# Mutations in a minibinder against a cold shock protein

The target is a CspA-family cold shock protein from Actinomycetota.

Target sequence: MPSGRVKWFSLEKGFGFISNDEGEDVYLAAAALPEGVATVKPGTKLEFSIADGRRGPQALSVSIVEAPPTMSTGSRGKNDDLAAMIEDTIKILDRYSNSLRSGRATSADAERLAKVLRGIASQVDGN

Starting binder sequence: GFREELRRVVARIEDADPKSDREKQRIVSILSEEFERLIRQFGVEDPEDAAFFFNREVSRLLGLN

Structure prediction before any mutation:
Amino acid sequence: MPSGRVKWFSLEKGFGFISNDEGEDVYLAAAALPEGVATVKPGTKLEFSIADGRRGPQALSVSIVEAPPTMSTGSRGKNDDLAAMIEDTIKILDRYSNSLRSGRATSADAERLAKVLRGIASQVDGN
Amino acid sequence: GFREELRRVVARIEDADPKSDREKQRIVSILSEEFERLIRQFGVEDPEDAAFFFNREVSRLLGLN
């Protein structure tokens, strides 16, 4: 199964790229992330399938191979990460709210927001 | 077109030389906003193809392989 590490990922923009050990960088959409996962940090190791096509490789069926460290020594770091995630989520909520008021919200917008909200709920619960 | 304008945006910040993950993430945020603006401006039909070009420019700028 192909594997690689997150090169960069933008929660706010909903995409990033994976540095593939055996080929081209692989496009990573937020929708491809596992349930309960809204974002990934650079350097996180992932396993994934690759969709072939003229657009280039895109990650499907993404799993996180390296689990986060334990909470006992990293609680300060976890709080900073959660705060940053919350800040990005506030921007996404604001944008979606404006789209609703203007009549421009799409079903794709709603699906993305729902995945982000489920992911942040999971992080807040300590899951 | 789109690629030329994106290169101009990247060139405006090429001297940034970020030293930390925070600085790199700030640059990614700026460039991602410009990328989305250019997608709309030029009516790019397949944003995923454009994203591969964008990744190449970001990687070069930030020293990512």
């Amino acid at each position: 199964m192909p594997s690689g590490r997150v090169k960069w990922f933008s929660l706010e923009k909903g995409f990033g790229f994976i540095s593939n050990d055996e080929g081209e960088d692989v496009y990573l959409a937020a929708a491809a992330l596992p349930e309960g996962v809204a974002t990934v940090k650079p350097g996180t190791k992932l396993e994934f399938s690759i969709a072939d096509g003229r657009r280039g490789p895109q990650a499907l069926s993404v799993s996180i191979v390296e689990a986060p460290p334990t909470m006992s020594t990293g609680s300060r770091g976890k709080n900073d990460d959660l705060a940053a995630m919350i800040e990005d989520t506030i921007k996404i909520l604001d944008r979606y709210s404006n789209s609703l008021r203007s009549g421009r919200a799409t079903s794709a917008d709603a699906e993305r927001l729902a995945k982000v909200l489920r992911g942040i709920a999971s992080q807040v619960d300590g899951n | 077109g789109f690629r030329e304008e994106l290169r101009r945006v990247v060139a405006r910040i090429e001297d940034a030389d970020p030293k930390s993950d925070r600085e790199k993430q700030r640059i990614v945020s700026i460039l991602s906003e410009e990328f989305e603006r250019l997608i709309r401006q030029f009516g790019v039909e397949d944003p995923e193809d454009a994203a591969f070009f964008f990744n190449r420019e970001v990687s070069r700028l930030l020293g990512l392989n």

All structures and binding effects described here are computed predictions, not laboratory measurements.

## Histidine in place of Asp49 and Phe54

Q: The starting binder is the first template, the design to beat. In its third helix, Asp49 grazes target Arg55, and Phe54 rests on target Trp8 and Phe15. Is a candidate with histidine at both positions worth synthesizing for tighter binding?

A: No, it is predicted to bind far worse, with no reliable bound arrangement. Polar histidine may replace phenylalanine poorly against aromatic rings, though either mutation could be responsible.

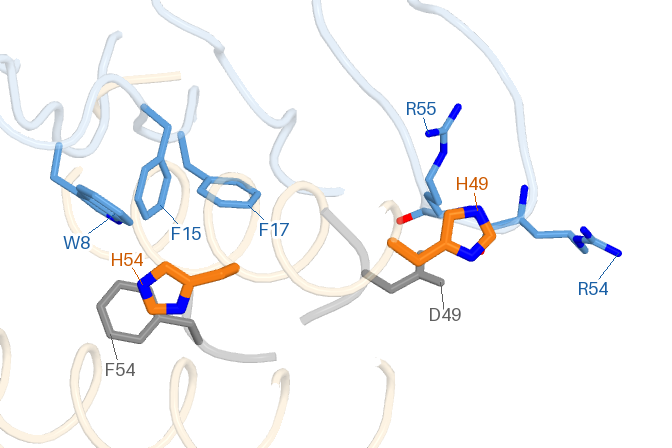
Histidines at 49 and 54, overlaid on the template's pose near target Trp8, Phe15 and Arg55, with old side chains gray, new ones orange and target residues blue. In every panel, a dashed line is a polar contact in that particular model; the discussion ignores those that don't recur across predictions.

## Lysine in place of Phe35, leucine in place of Asn65

Q: Phe35, in the binder's second helix, touches target Phe15, while its terminal Asn65 makes a backbone hydrogen bond to target Lys7. Are lysine at 35 and leucine at 65 deleterious?

A: Yes, severely so in the prediction, and the binder's placement becomes uncertain. A charge beside Phe15 may be costly, but its effect is not isolated.

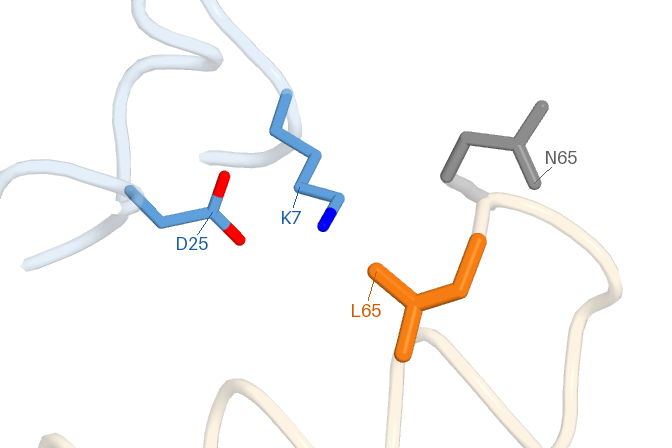
Leucine in place of Asn65, overlaid on the template's pose near target Lys7 and Asp25.

## Valine in place of Phe35, glutamine in place of Asp46

Q: Binder Phe35 meets target Phe15, and Asp46, in a binder loop, forms a salt bridge with target Arg55. Would valine at 35 and glutamine at 46 be worth keeping?

A: No, predicted binding declines, and no dependable pose emerges. Valine's shorter reach and glutamine's lack of charge could both contribute.

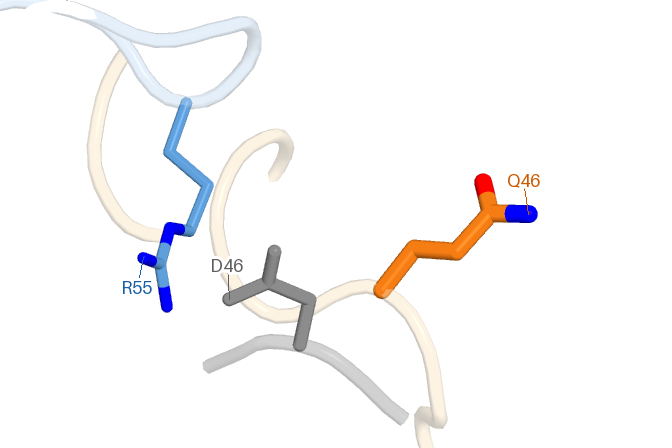
Glutamine in place of Asp46, overlaid on the template's pose near target Arg55.

## Aspartate in place of Glu36

Q: The binder's second-helix Glu36 forms a salt bridge with target Lys13. Does aspartate here make it stick better?

A: No, modelled binding stays roughly level. Asp36 keeps that bridge and adds one to target Arg95. Binder Ser29 gains a hydrogen bond to target Lys91, and binder Val58 meets target Trp8. These additions bring no evident benefit, so the template stands.

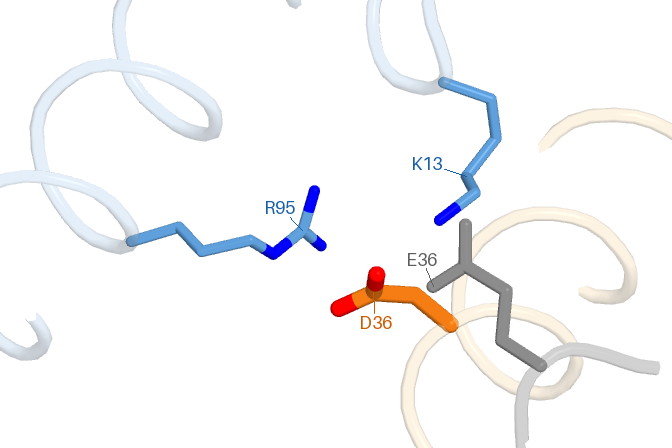
Aspartate in place of Glu36, with target Lys13 and Arg95.

## Histidine in place of Asn55

Q: The binder's third-helix Asn55 hydrogen-bonds to target Trp8 and Asp25 and lies against target Phe17. What is the outcome of histidine here?

A: A large predicted reduction, with no trustworthy pose. The bulkier ring probably cannot reproduce the small amide's hydrogen-bond geometry.

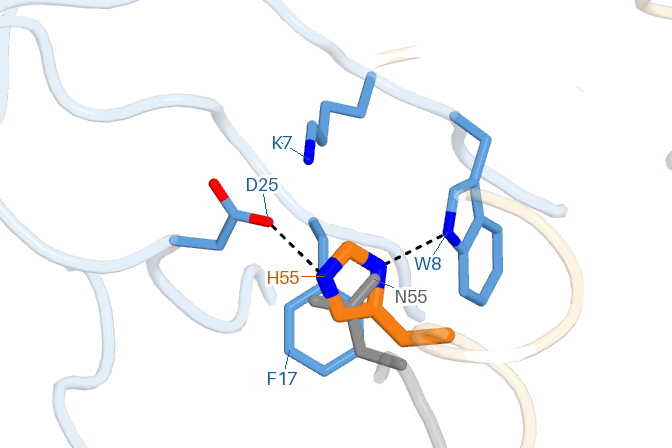
Histidine in place of Asn55, with target Trp8, Phe17 and Asp25.

## Isoleucine in place of Asp49, tryptophan in place of Phe52

Q: In the binder's third helix, Asp49 brushes target Arg55, and Phe52 nestles among target Phe17, Tyr27, Arg55, Gly56 and Pro57. Is a candidate with isoleucine at 49 and tryptophan at 52 worth making?

A: Probably not; computed binding looks unchanged. Ile49 leans on Arg55, while Trp52 keeps the old ring's neighbours and adds target Asp25. The site seems to tolerate a larger aromatic.

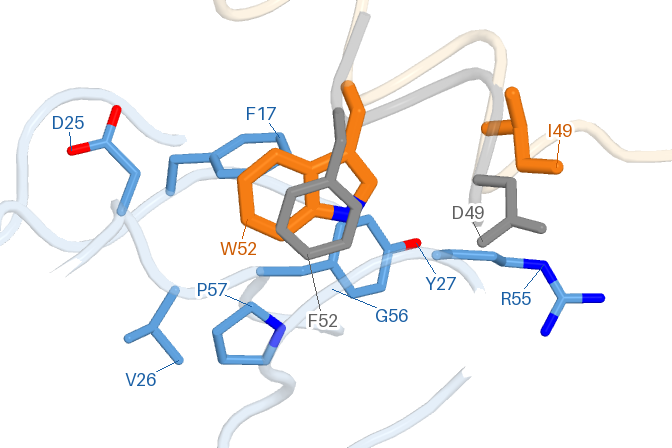
Tryptophan at 52 and isoleucine at 49, with target Phe17, Asp25, Tyr27 and Arg55.

## Leucine in place of Ser32

Q: The binder's second-helix Ser32 only skims target Trp8 and Lys13. Is leucine here deleterious?

A: No, it is predicted to be highly advantageous, and this candidate becomes the template. Leu32 fits against target Trp8, Lys13 and Phe15, probably burying nonpolar surface that serine leaves uncovered. Binder Gln25 also gains a hydrogen bond to the backbone of target Lys7, and binder Glu33 a salt bridge to target Lys13.

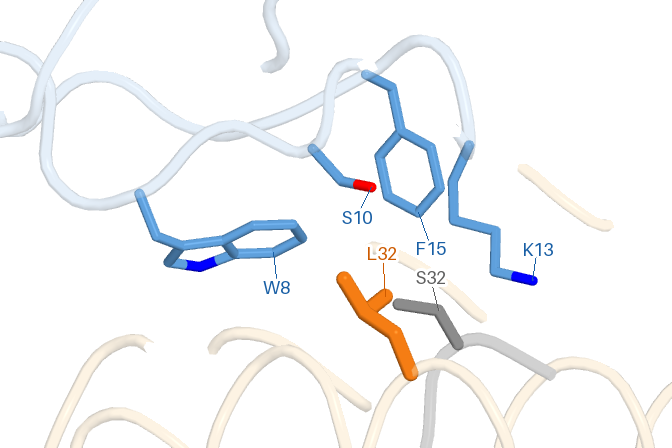
Leucine in place of Ser32, with target Trp8, Lys13 and Phe15.

## Glutamate in place of Asp49

Q: In the Leu32 template, Asp49 rests against target Arg55. Would glutamate here be worth keeping?

A: Not especially; predicted binding barely changes. Glu49 keeps the charge but only grazes Arg55, suggesting that close packing here matters little.

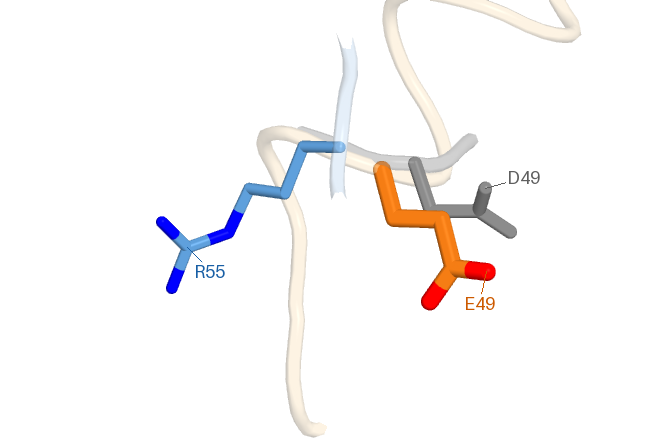
Glutamate in place of Asp49, with target Arg55.

## Isoleucine in place of Leu32

Q: Binder Leu32 spans target Trp8, Lys13 and Phe15. Does its isomer isoleucine improve binding?

A: No, modelled binding is far worse. Ile32 retains only Trp8. Binder Gln25 loses its hydrogen bond and binder Val28 its packing on Trp8, while binder Glu36 gains contacts with target Ser10 and Glu12, and binder Arg40 pairs with that glutamate. Branching nearer the backbone probably spoils the fit and shifts the helix.

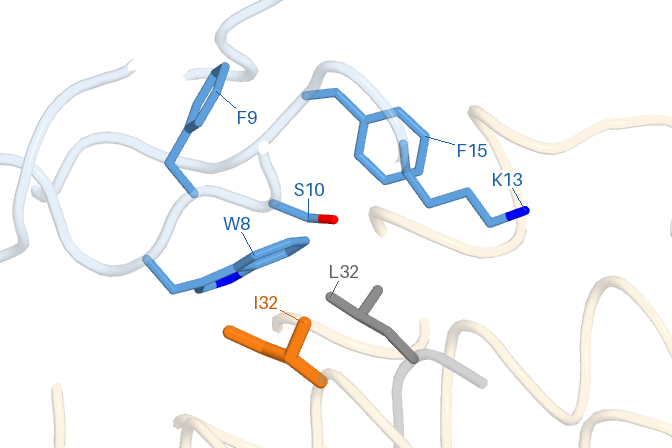
Isoleucine in place of Leu32, with target Trp8, Lys13 and Phe15.

## Arginine in place of Gln25

Q: The binder's second-helix Gln25 touches target Trp8 and Pro42 and hydrogen-bonds to the backbone of target Lys7. What does arginine here do?

A: It reduces predicted binding. Arg25 makes no lasting contact with the target, perhaps because its charged tip suits this largely nonpolar patch poorly.

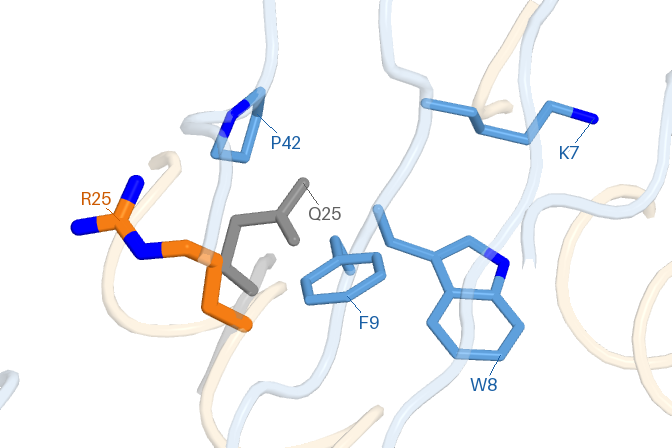
Arginine in place of Gln25, with target Lys7, Trp8 and Pro42.

## Isoleucine in place of Glu33, histidine in place of Phe54

Q: The binder's second-helix Glu33 pairs with target Lys13 near the like-charged target Glu12, and binder Phe54 touches target Trp8. Is a candidate with isoleucine at 33 and histidine at 54 worth synthesizing?

A: No, it is expected to bind far worse and cannot be placed reliably. Both His54 candidates fare badly, which suggests a need for phenylalanine, though neither isolates the mutation.

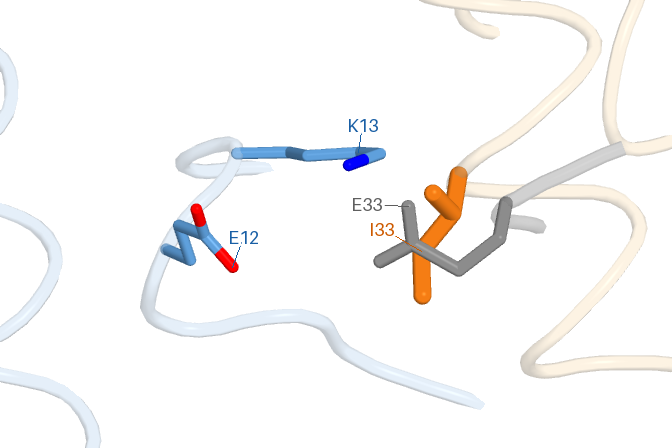
Isoleucine in place of Glu33, with target Glu12 and Lys13.

## Tryptophan in place of Glu33, tyrosine in place of Phe35

Q: The template's Glu33 bridges to target Lys13, and its Phe35 now only brushes target Phe15. Are tryptophan at 33 and tyrosine at 35 deleterious?

A: Yes, the prediction is weaker binding. Tyr35 settles against Phe15, but Trp33 hardly reaches Lys13, and binder Asp46 loses its packing against target Arg55. The losses may outweigh the closer aromatic contact.

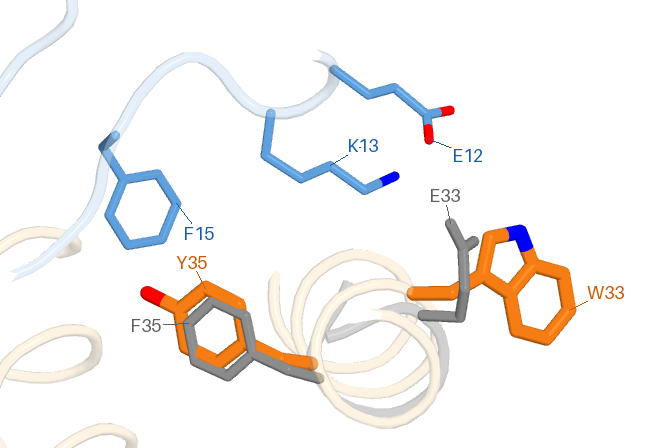
Tryptophan at 33 and tyrosine at 35, with target Glu12, Lys13 and Phe15.

## Tryptophan in place of Glu33, methionine in place of Phe52

Q: Binder Glu33 pairs with target Lys13, and binder Phe52 contacts target Phe17, Tyr27 and Arg55 through Pro57. Would tryptophan at 33 and methionine at 52 be worth keeping?

A: No, computed binding falls steeply. Trp33 again just skims Lys13, and Met52 keeps only Phe17. A flexible chain probably cannot fill the space of a broad ring, although Trp33 may share the blame.

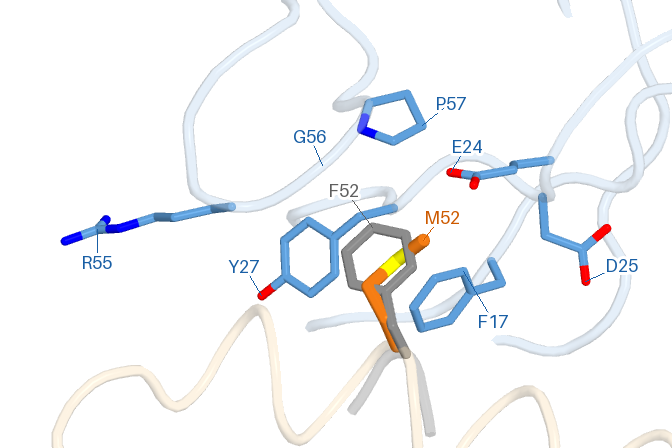
Methionine in place of Phe52, with target Phe17, Tyr27, Arg55 and Pro57.

## Methionine in place of Gln25, isoleucine in place of Glu48

Q: Binder Gln25 contacts target Lys7, Trp8 and Pro42, while the binder's third-helix Glu48 lightly touches target Tyr27, Arg55 and Gln58. Do methionine at 25 and isoleucine at 48 make it stick better?

A: Yes, predicted binding improves, and both join Leu32 in the template. Met25 gives up the hydrogen bond to Lys7 but stays against Trp8 and Pro42, and Ile48 packs against Tyr27 and Arg55. Nonpolar side chains plausibly cover these surfaces better, though the credit cannot be divided.

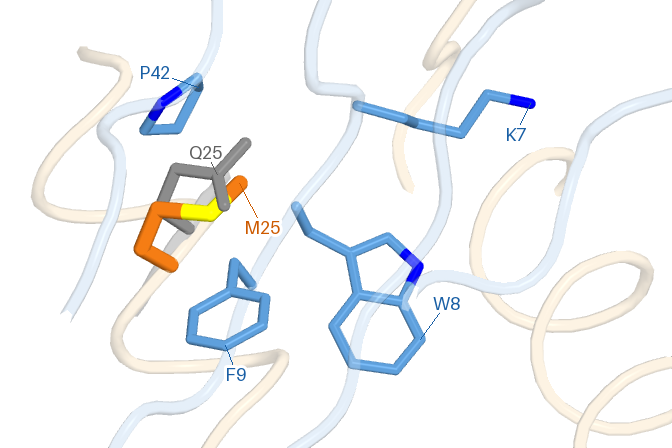
Methionine in place of Gln25, with target Lys7, Trp8 and Pro42.

## Leucine in place of Met25, tryptophan in place of Glu36

Q: The template's Met25 lies on target Trp8 and Pro42, and its Glu36 bridges to target Lys13. What is the outcome of leucine at 25 and tryptophan at 36?

A: A reduction in modelled binding. Leu25 keeps the same partners, while Trp36 touches target Lys13 and Phe15 without a salt bridge. Tryptophan's bulk or leucine's branching may fit less well.

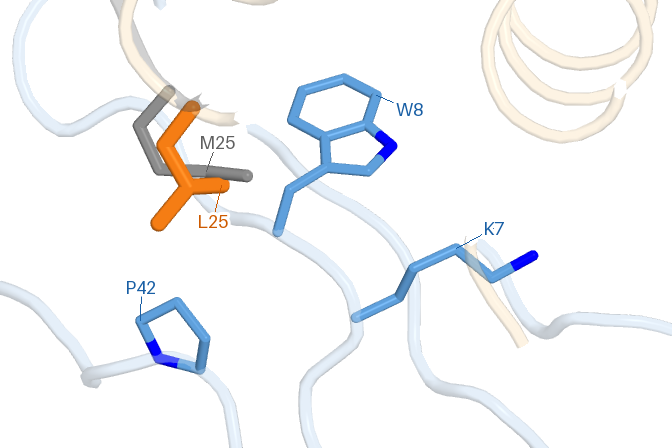
Leucine in place of Met25, with target Lys7, Trp8 and Pro42.

## Leucine in place of Phe54 and Asn65

Q: Binder Phe54 rests on target Trp8, and binder Asn65 now makes a backbone hydrogen bond to target Ser19. Is a candidate with leucine at both worth making?

A: No, it is predicted to bind far worse. Leu54 still meets Trp8, while Leu65 loses the hydrogen bond and grazes target Lys7. The missing ring, the missing bond or both may explain the drop.

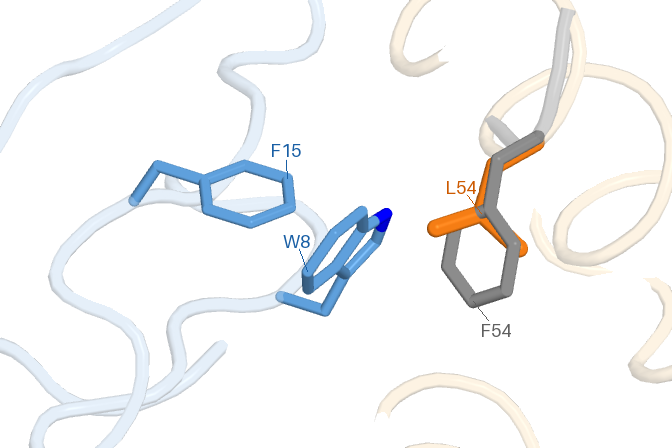
Leucine in place of Phe54, with target Trp8 and Phe15.

## Methionine in place of Glu36

Q: Binder Glu36 both packs against target Lys13 and pairs with its charge. Is methionine here deleterious?

A: No, it is predicted to be neutral, and the template keeps glutamate. Met36 preserves the packing alone, so the salt bridge appears dispensable.

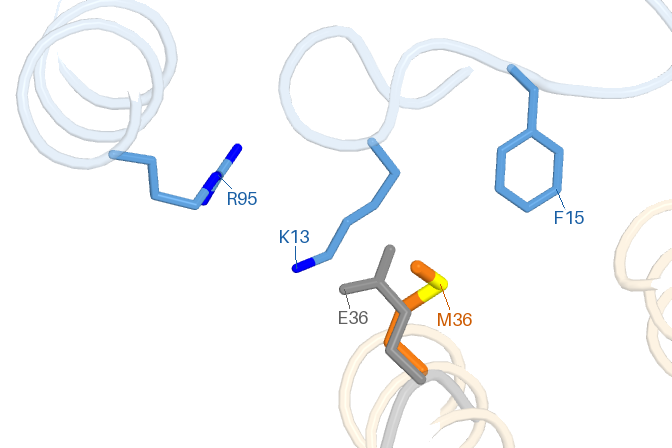
Methionine in place of Glu36, with target Lys13, Phe15 and Arg95.

## Glutamine in place of Glu33

Q: The template's Glu33 forms salt bridges with target Lys13 and Arg95 but sits near target Glu12. Would glutamine here be worth keeping?

A: Not especially; computed binding hardly moves. Gln33 only brushes Lys13, and relief from repulsion by Glu12 may offset the lost attractions.

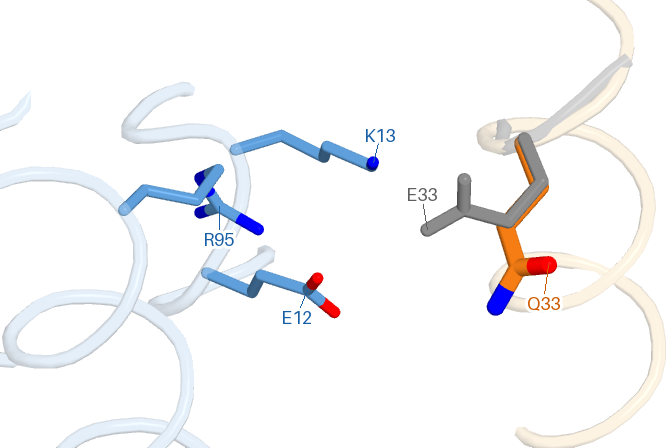
Glutamine in place of Glu33, with target Glu12, Lys13 and Arg95.

## Glutamate in place of Gln41

Q: The binder's second-helix Gln41 has no persistent target contact. Does glutamate here tighten binding?

A: No, predicted binding stays about the same. Glu41 also finds no partner and is probably too distant for its charge to matter.

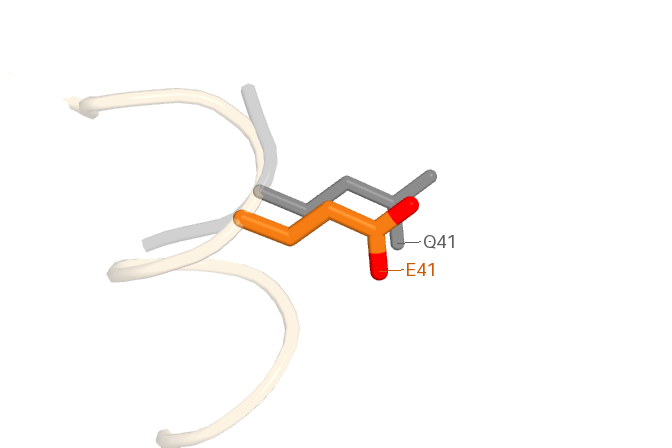
Glutamate in place of Gln41, with no target residue near enough to draw.

## What this target wants from a binder

The best design carries leucine in place of Ser32, methionine in place of Gln25 and isoleucine in place of Glu48. It is predicted to bind far better than the start, with a confidently modelled interface.

Final binder sequence: GFREELRRVVARIEDADPKSDREKMRIVSILLEEFERLIRQFGVEDPIDAAFFFNREVSRLLGLN

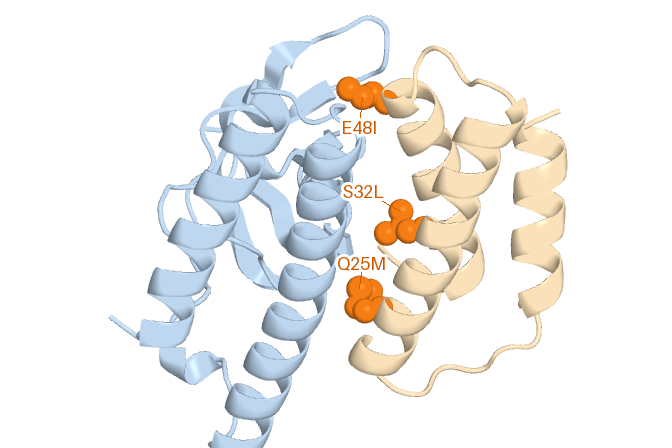
The final complex, with the target pale blue, the binder pale orange and side chains that differ from the start as orange spheres.

The predictions favor covering the target's aromatic face of Trp8, Phe15, Phe17 and Tyr27 with well-fitted nonpolar side chains. On the binder's second helix, that means leucine at 32, the clearest single gain, alongside Val28. Methionine at 25 and isoleucine at 48 are favored as a pair.

On the binder's third helix, they favor asparagine at 55 for its hydrogen bonds and, judging from paired mutations, an aromatic ring at 52 and phenylalanine at 54. Binder Ala51 sits against the target's rings but is never varied, and binder Asp46 supplies a salt bridge to target Arg55.

The predictions disfavor isoleucine at binder position 32, histidine at 55 and arginine at 25. Replacing binder Phe35 or Asn65, or placing tryptophan at 33 or 36, also looks risky, though the evidence comes only from combinations. Modest changes at binder positions 33, 36, 41 and 49 leave predicted binding level, suggesting that fit over the aromatic face matters more than extra salt bridges around it.